# Nanobody variants against a VbhA domain antitoxin

The target is an antitoxin VbhA domain-containing protein from Micrococcaceae.

Target sequence: MTVERSVQGVPSAPEPWIPSDTPVEIRQFAIESLRWQAQEIIDEQLSSTDPAEELSRARLRQFVARNPGRPEKALLEQLMASEDGLAP

Starting nanobody, numbered sequentially along the chain: EVQLVESGGGVVQPGGSLRLSCAASGFTSRGNYMYWYRQAAGIERELIAAINRRGDAKYVDSVKGRFTISRDNSENTMYLQMNSLRAEDTGLYYCARQDLEITGRRLSLIAIWGQGTLVTVSS

Predicted starting complex, target first:
């Protein structure tokens, strides 16, 4: 369920990291690793006190609430929403 | 970028023990998950153990109870303590990291590998 280069909503299983025919025990382990990493990124962002990031933190809390147990989905929502910025 | 260097491989008798080390250097964004893989001749690499930043560890069945993964205070060095070694444990042992990166609208998993350290279990 993982794509290395880039995905919207689905993390990659990059060569040679996790082959698609990996036994289910190992695949579940990799999924737990991904979710743990996503949670750490969320926790780091939410622990910031930078006033310039207050709206971003509030939105991230909403994304987390909408995706219980799926921090990787909350991060993806954040990525999709980040185009609301003033990008050219 | 991050570089990984394994060490501690060698020749050992069946039933013996070895301790492998994996030192990470370079930029590390999260330092979250590190893994041990092994590869016997003619076989695909297999994941055998993983550890997260907090020290929670997971193992495949073939090594449970015999191998222990750990990391030191720096979290830049990971270890694999291998006990009760068997002939089928012979192979190249690689450490690896899989970092979740966020760039623009993309979630990317990048893989970083070491060069491997050889473990030979023979009488």
């Amino acid at each position: 369920m993982t794509v290395e280069r880039s995905v919207q909503g689905v993390p990659s299983a990059p060569e040679p990291w996790i082959p698609s025919d990996t036994p289910v025990e190992i695949r579940q382990f990799a999924i737990e690793s991904l979710r743990w990493q996503a949670q750490e990124i969320i926790d780091e962002q939410l622990s910031s006190t930078d006033p310039a990031e207050e709206l971003s933190r509030a939105r991230l809390r909403q994304f987390v609430a909408r995706n219980p147990g799926r921090p990787e989905k909350a991060l993806l929502e954040q990525l999709m929403a980040s185009e609301d910025g003033l990008a050219p | 970028e991050v570089q990984l260097v394994e060490s501690g491989g060698g020749v050992v008798q069946p039933g013996g023990s070895l301790r492998l080390s994996c030192a990470a250097s370079g930029f590390t964004s999260r330092g979250n998950y590190m893994y041990w893989y092994r590869q016997a001749a003619g076989i695909e690499r297999e994941l055998i153990a993983a550890i997260n930043r907090r020290g929670d560890a997971k193992y495949v069945d073939s090594v449970k109870g015999r191998f222990t993964i750990s990391r030191d205070n720096s979290e830049n060095t990971m270890y694999l303590q291998m006990n009760s070694l068997r002939a089928e444990d012979t192979g190249l042992y690689y450490c690896a990291r899989q970092d979740l990166e966020i760039t623009g609208r993309r979630l990317s998993l990048i893989a970083i590998w070491g060069q491997g350290t050889l473990v030979t279990v023979s009488s």

All structures and binding effects are computed rather than measured, and they may be mistaken.

## 1. Leucine 100 to threonine

According to the prediction, the leucine 100 to threonine variant binds worse than the starting design, which remains the baseline. In the binder's CDR3 loop, Leu100 nestles against the target's helical residues Leu34, Gln37, Ala38 and Ile41, with a backbone hydrogen bond to Gln37. The variant has no reliable pose, but short, polar threonine probably covers this largely hydrophobic patch poorly.

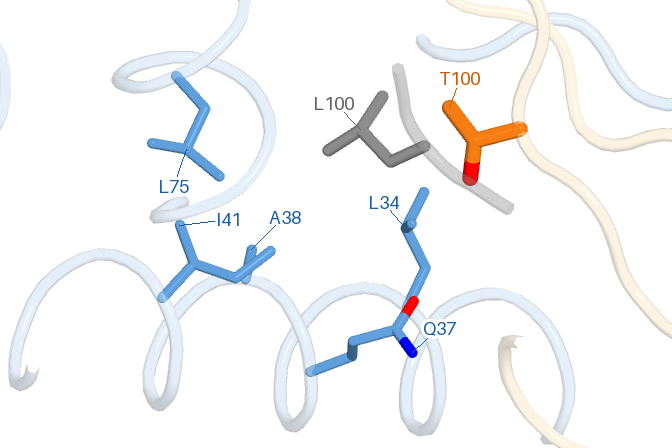
Leucine 100 (gray) to threonine (orange), with target residues Leu34, Gln37, Ala38 and Ile41 in blue. In every panel, a dashed line is a polar contact in that particular model; only those that persist from model to model count as bonds in the text.

## 2. Leucine 107 to valine, leucine 109 to histidine

With leucine 107 to valine and leucine 109 to histidine, the binder is predicted to bind more weakly than the baseline. In CDR3, Leu107 contacts target Leu76 and Leu79, while Leu109 meets target Leu34. The variant cannot be placed with confidence. Either mutation could cost hydrophobic packing, and neither is kept.

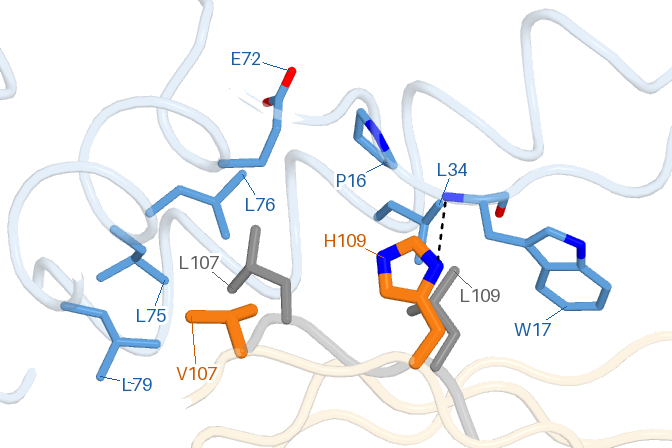
Leucine 107 to valine and leucine 109 to histidine, with target Trp17, Leu34, Leu76 and Leu79.

## 3. Leucine 100 to arginine, arginine 105 to asparagine

Changing leucine 100 to arginine and arginine 105 to asparagine renders the binder less potent in the prediction, so the baseline stands. The first mutation puts a charge where the binder meets target Leu34 and Ile41. The second shortens a CDR3 side chain that reaches target Met80 and Glu83. Either could be responsible, and no dependable pose emerges.

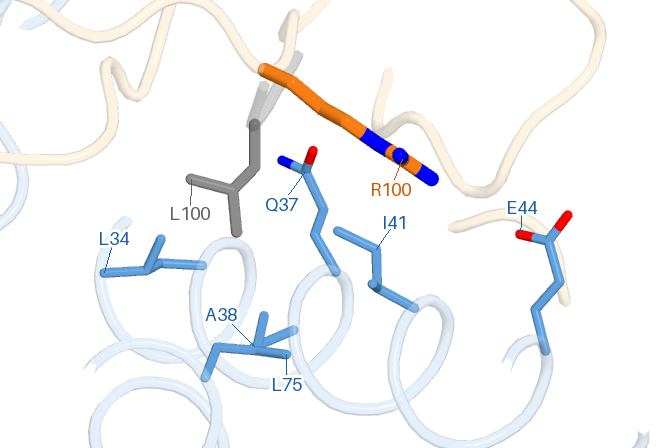
Leucine 100 to arginine, overlaid on the baseline pose, with target Leu34, Gln37, Ala38 and Ile41.

## 4. Arginine 106 to serine, alanine 111 to aspartate

The variant with arginine 106 to serine and alanine 111 to aspartate is predicted to bind far better, and it becomes the baseline. In CDR3, Arg106 rests on target Ser6, which Ser106 only grazes. Ala111 touches target Trp17, whereas Asp111, in a shifted pose, packs against target Val3, pairs with its backbone and forms a salt bridge with target Arg5.

Elsewhere, binder Tyr33 gains a hydrogen bond to target Glu32, and CDR3 gives up some helix contacts. Pairing with the target's N-terminal strand and complementing its arginine plausibly explain the gain, although the two mutations are not separated here.

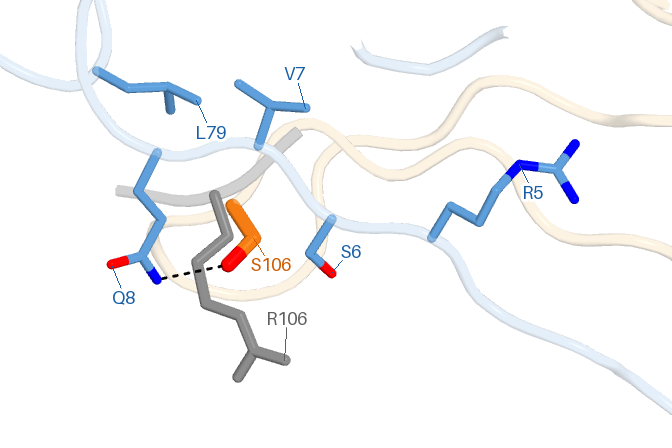
Arginine 106 to serine, with target Arg5, Ser6, Gln8 and Leu79.

## 5. Arginine 30 to serine, aspartate 111 to proline

Evaluated together, arginine 30 to serine and aspartate 111 to proline give weaker predicted binding, and both are dropped. Arg30 in CDR1 contacts target Gln37, Ile41 and Glu44, while binder Asp111 holds target Val3 and Arg5. Neither replacement keeps a consistent contact. The pose moves, and binder Leu109 and Trp113 lose their backbone bonds to the target strand. Proline lacks an amide hydrogen and may disrupt that pairing.

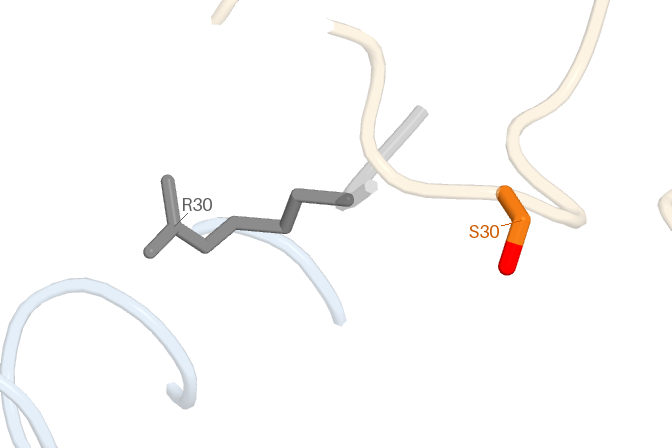
Arginine 30 to serine, with the baseline binder overlaid on the new pose and no target residue near enough to draw.

## 6. Leucine 100 to valine, serine 106 to tyrosine

Mutating leucine 100 to valine and serine 106 to tyrosine makes predicted binding far weaker, leaving the baseline unchanged. Valine may be too short for the patch around target Leu34 and Ile41, while tyrosine adds bulk near target Ser6 and Gln8. There is no trustworthy pose, and the loss cannot be assigned to either mutation.

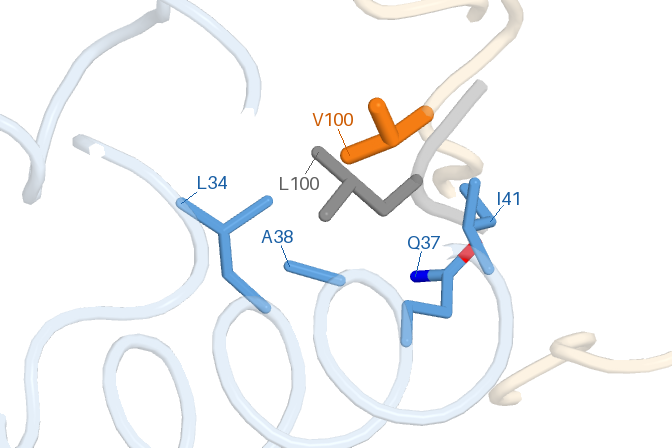
Leucine 100 to valine, with target Leu34, Gln37, Ala38 and Ile41.

## 7. Tyrosine 33 to leucine

According to the prediction, the tyrosine 33 to leucine variant binds far worse than the baseline. Tyr33 in CDR1 lies against target Phe29, Glu32 and Ser33 and hydrogen-bonds to Glu32. Leucine still packs on this helix but cannot make that bond, and binder Arg30 and Gln98 lose contacts with target Gln37. New contacts from binder Asn32 and Asn52 apparently do not compensate, and tyrosine stays.

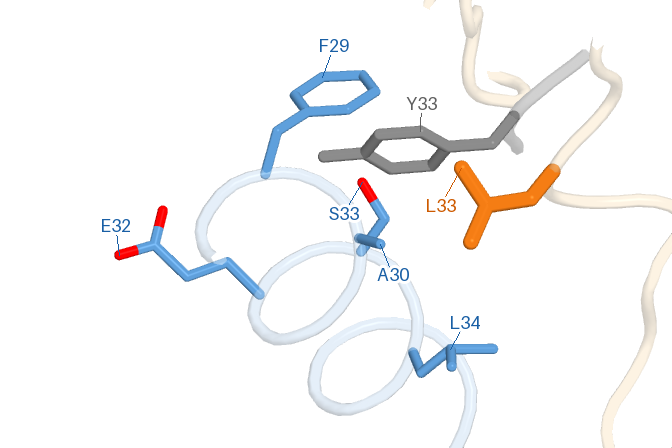
Tyrosine 33 to leucine, with target Phe29, Glu32, Ser33 and Leu34.

## 8. Arginine 105 to serine

With arginine 105 to serine, the binder is computed to bind far more weakly, so arginine is retained. Binder Arg105 forms a salt bridge with target Glu83, which serine scarcely reaches. The bridge from binder Asp111 to target Arg5 also disappears, suggesting that the long, positive side chain helps seat CDR3 as a whole.

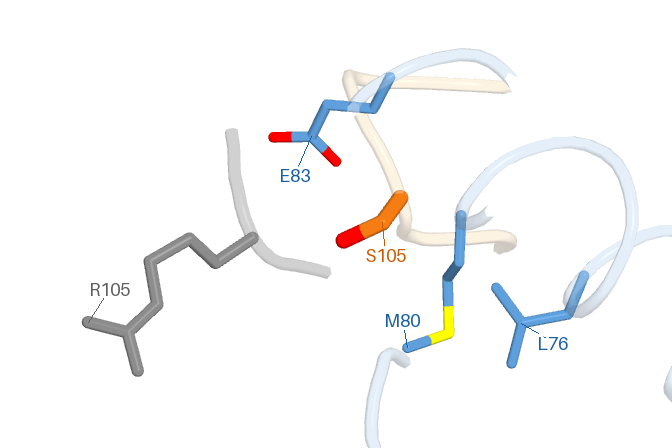
Arginine 105 to serine, with the baseline binder overlaid on the new pose beside target Leu76, Met80 and Glu83.

## 9. Serine 106 to phenylalanine

Serine 106 to phenylalanine renders the binder more potent in the prediction, and this variant becomes the baseline. Where serine only brushes target Ser6 and Gln8, the ring packs against both. Fuller coverage of the strand's end seems to outweigh the contacts that binder Arg30 loses with target Ile41 and Glu44. The result also hints that valine was the larger problem in variant 6, though tyrosine is not tested alone.

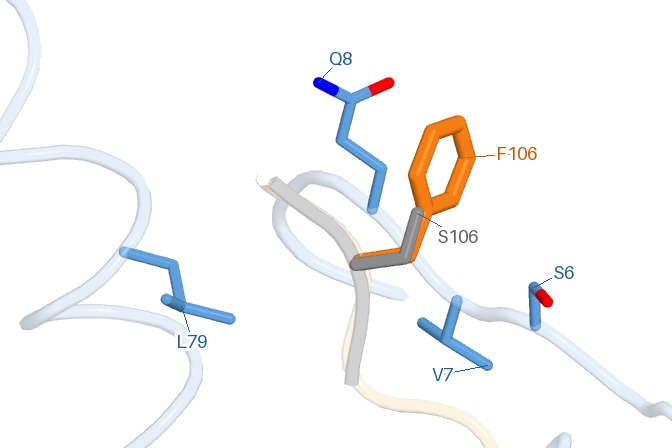
Serine 106 to phenylalanine, with target Ser6, Val7, Gln8 and Leu79.

## 10. Lysine 58 to arginine

The lysine 58 to arginine variant is predicted to bind about as well as the baseline, which keeps lysine. Both side chains lean on target Phe29 from CDR2, so either long, positive residue appears to serve.

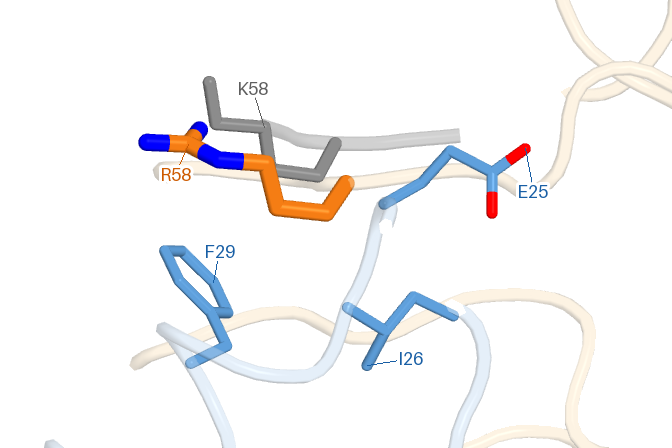
Lysine 58 to arginine, with target Glu25, Ile26 and Phe29.

## 11. Arginine 30 to serine

Evaluated alone, arginine 30 to serine gives far weaker predicted binding than the baseline and is not kept. Binder Arg30 rests against target Gln37, whereas serine finds no lasting partner. The pose shifts, separating binder Ser29 from target Glu40 and binder Asn32 from target Trp36. Arginine may therefore help position CDR1 along this helix.

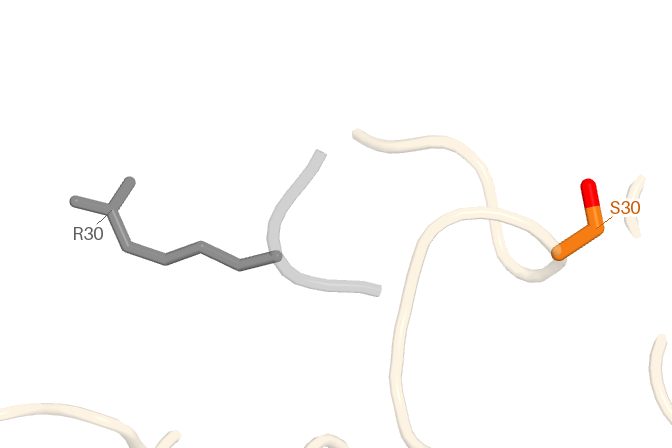
Arginine 30 to serine, with the baseline binder superimposed on the new pose and no target residue within drawing range.

## 12. Alanine 50 to methionine

Alanine 50 to methionine leaves the binder far less potent in the prediction, and the baseline holds. Ala50 in CDR2 sits against target Phe29. The variant yields no convincing pose, but a plausible reason is that there is little room here for more than a methyl group.

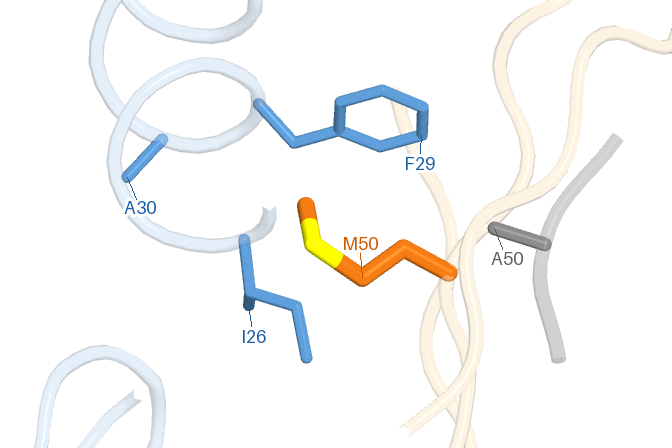
Alanine 50 to methionine, with target Ile26, Phe29 and Ala30.

## 13. Tyrosine 35 to glutamine, alanine 50 to phenylalanine

According to the prediction, the variant with tyrosine 35 to glutamine and alanine 50 to phenylalanine binds far worse, so neither is adopted. Tyr35 in CDR1 touches target Ile26, a contact glutamine loses. Binder Phe50 reaches target Ile26, Phe29 and Ala30, but the pose changes and binder Tyr33 loses its packing on Phe29 and its bond to target Glu32. Crowding at position 50 would fit variant 12, although removing Tyr35 may also contribute.

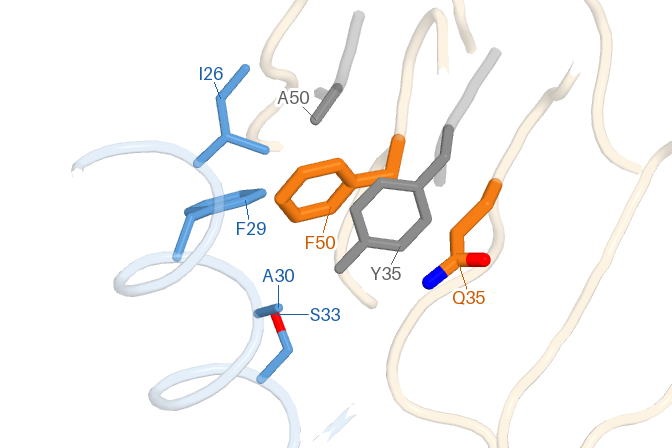
Tyrosine 35 to glutamine and alanine 50 to phenylalanine, with target Ile26, Phe29 and Ala30.

## 14. Serine 29 to methionine, asparagine 32 to tyrosine

With serine 29 to methionine and asparagine 32 to tyrosine, modelled binding is far weaker, and the baseline stands. In CDR1, Ser29 hydrogen-bonds to target Glu40 and Asn32 lies against target Trp36. The variant's placement is uncertain. Losing the serine hydroxyl or adding bulk at either site could explain the drop.

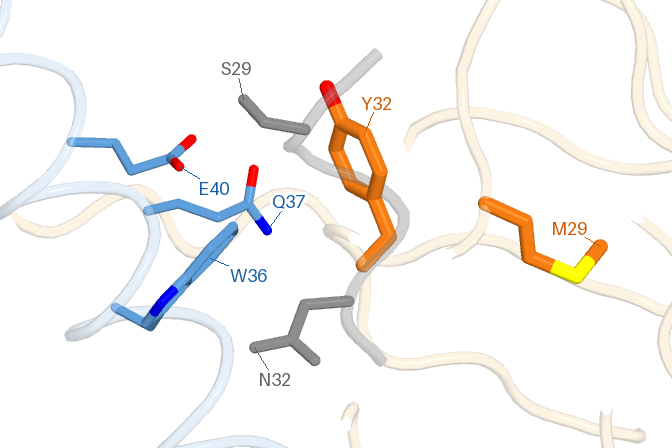
Serine 29 to methionine and asparagine 32 to tyrosine, overlaid on the baseline pose, with target Trp36, Gln37 and Glu40.

## 15. Serine 29 to isoleucine

Serine 29 to isoleucine renders predicted binding far weaker, so serine stays. Isoleucine's side chain cannot hydrogen-bond to target Glu40 and makes no persistent contact. As the pose shifts, binder Asn32 leaves target Trp36 and binder Tyr33 loses its bond to target Glu32. Together with variant 14, this suggests that position 29 suits a small hydrogen-bond donor.

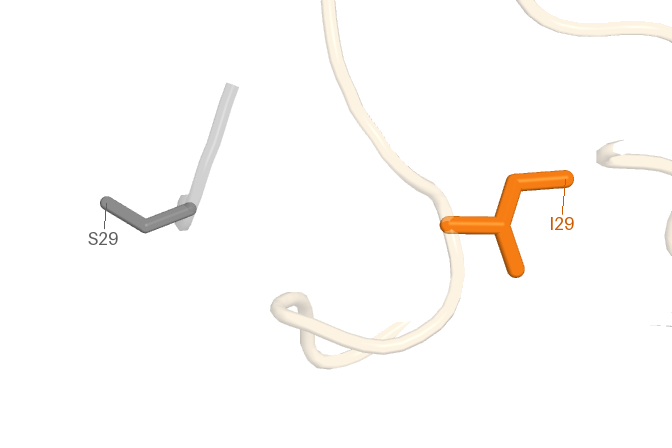
Serine 29 to isoleucine, with the baseline binder overlaid on the new pose and no target residue close enough to show.

## 16. Aspartate 56 to leucine, leucine 100 to methionine

The variant with aspartate 56 to leucine and leucine 100 to methionine is predicted to bind far worse than the baseline and is set aside. Asp56 in CDR2 only skims target Phe29, while binder Leu100 fills the patch around target Leu34 and Ile41. Flexible methionine may fit that patch less well, but the pose is unreliable and an effect at position 56 cannot be excluded.

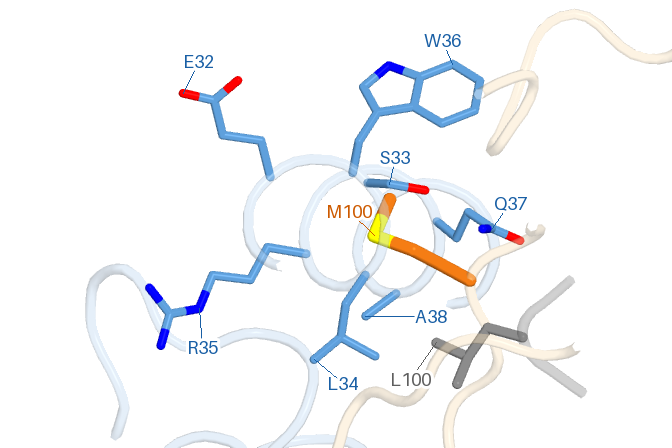
Leucine 100 to methionine, overlaid on the baseline pose, with target Leu34, Gln37 and Ala38.

## 17. Aspartate 111 to tyrosine

With aspartate 111 to tyrosine, the binder is expected to bind far more weakly, and aspartate remains. Binder Asp111 pairs with the backbone of target Val3 and the charge of target Arg5. No credible pose is found with tyrosine, which cannot form the salt bridge and may crowd the strand.

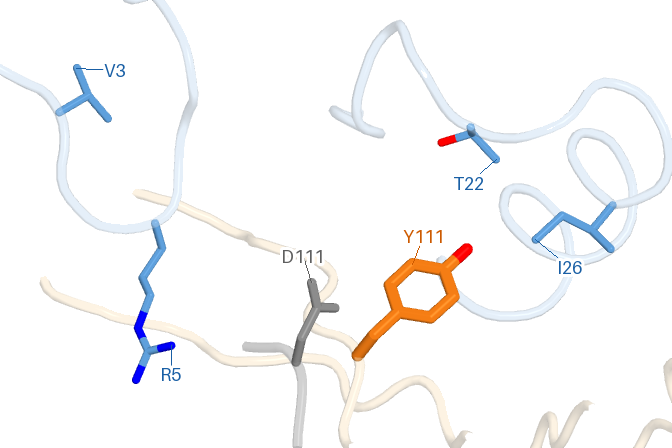
Aspartate 111 to tyrosine, with target Val3, Arg5, Thr22 and Ile26.

## 18. Leucine 109 to tyrosine

Leucine 109 to tyrosine renders the binder far less potent in the prediction and is not carried forward. Binder Leu109 pairs with the backbone of target Arg5 and tucks against target Trp17. The variant has no well-defined pose, but a larger, more polar side chain probably fits this space poorly.

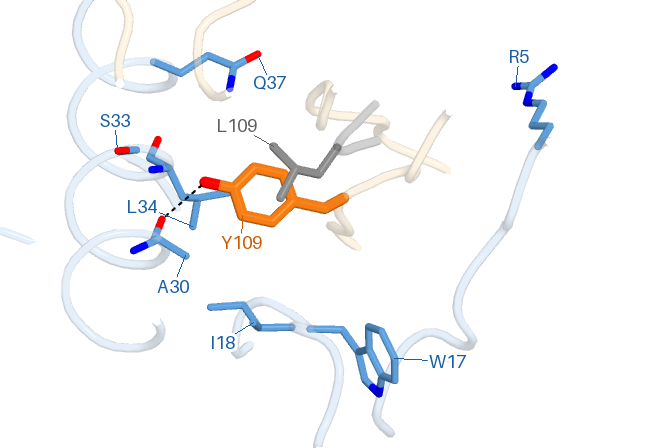
Leucine 109 to tyrosine, with target Arg5, Trp17, Ile18 and Leu34.

## Overall best design

Variant 9 ranks highest, differing from the start by arginine 106 to phenylalanine and alanine 111 to aspartate. It is predicted to bind far better than the start, with moderate confidence in the modelled interface.

Final sequence: EVQLVESGGGVVQPGGSLRLSCAASGFTSRGNYMYWYRQAAGIERELIAAINRRGDAKYVDSVKGRFTISRDNSENTMYLQMNSLRAEDTGLYYCARQDLEITGRFLSLIDIWGQGTLVTVSS

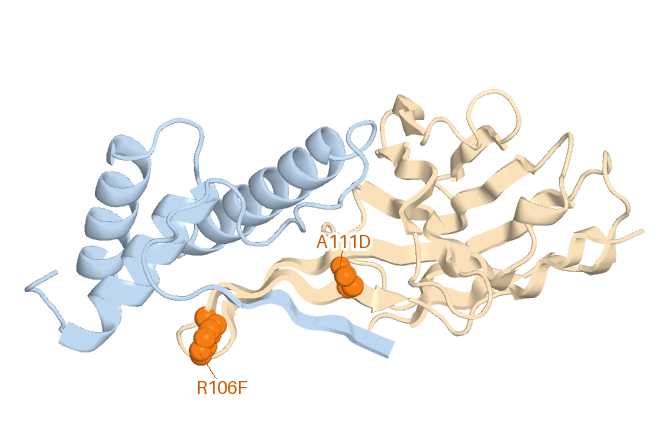
The final complex, with the target pale blue, the binder pale orange and the changed side chains, Phe106 and Asp111, as orange spheres.

## What this target wants from a binder

The predictions favor a CDR3 that pairs with the target's N-terminal strand through the backbones of Leu107, Leu109 and Asp111, continued by framework Trp113. They favor a negative charge at binder position 111 for target Arg5, a positive one at 105 for target Glu83, and phenylalanine at 106 over target Ser6 and Gln8. Leucine is preferred at 100 and 109, and possibly at 107, which is changed only as part of a pair.

Along the target helix from Phe29 to Ile41, the favored binder residues are a small hydrogen-bond donor at 29, arginine at 30, tyrosine at 33 and alanine at 50, with lysine or arginine at 58. The predictions argue against adding bulk at 50 or 109, replacing Leu100, and removing the binder's polar partners for target Arg5, Glu32, Glu40 and Glu83.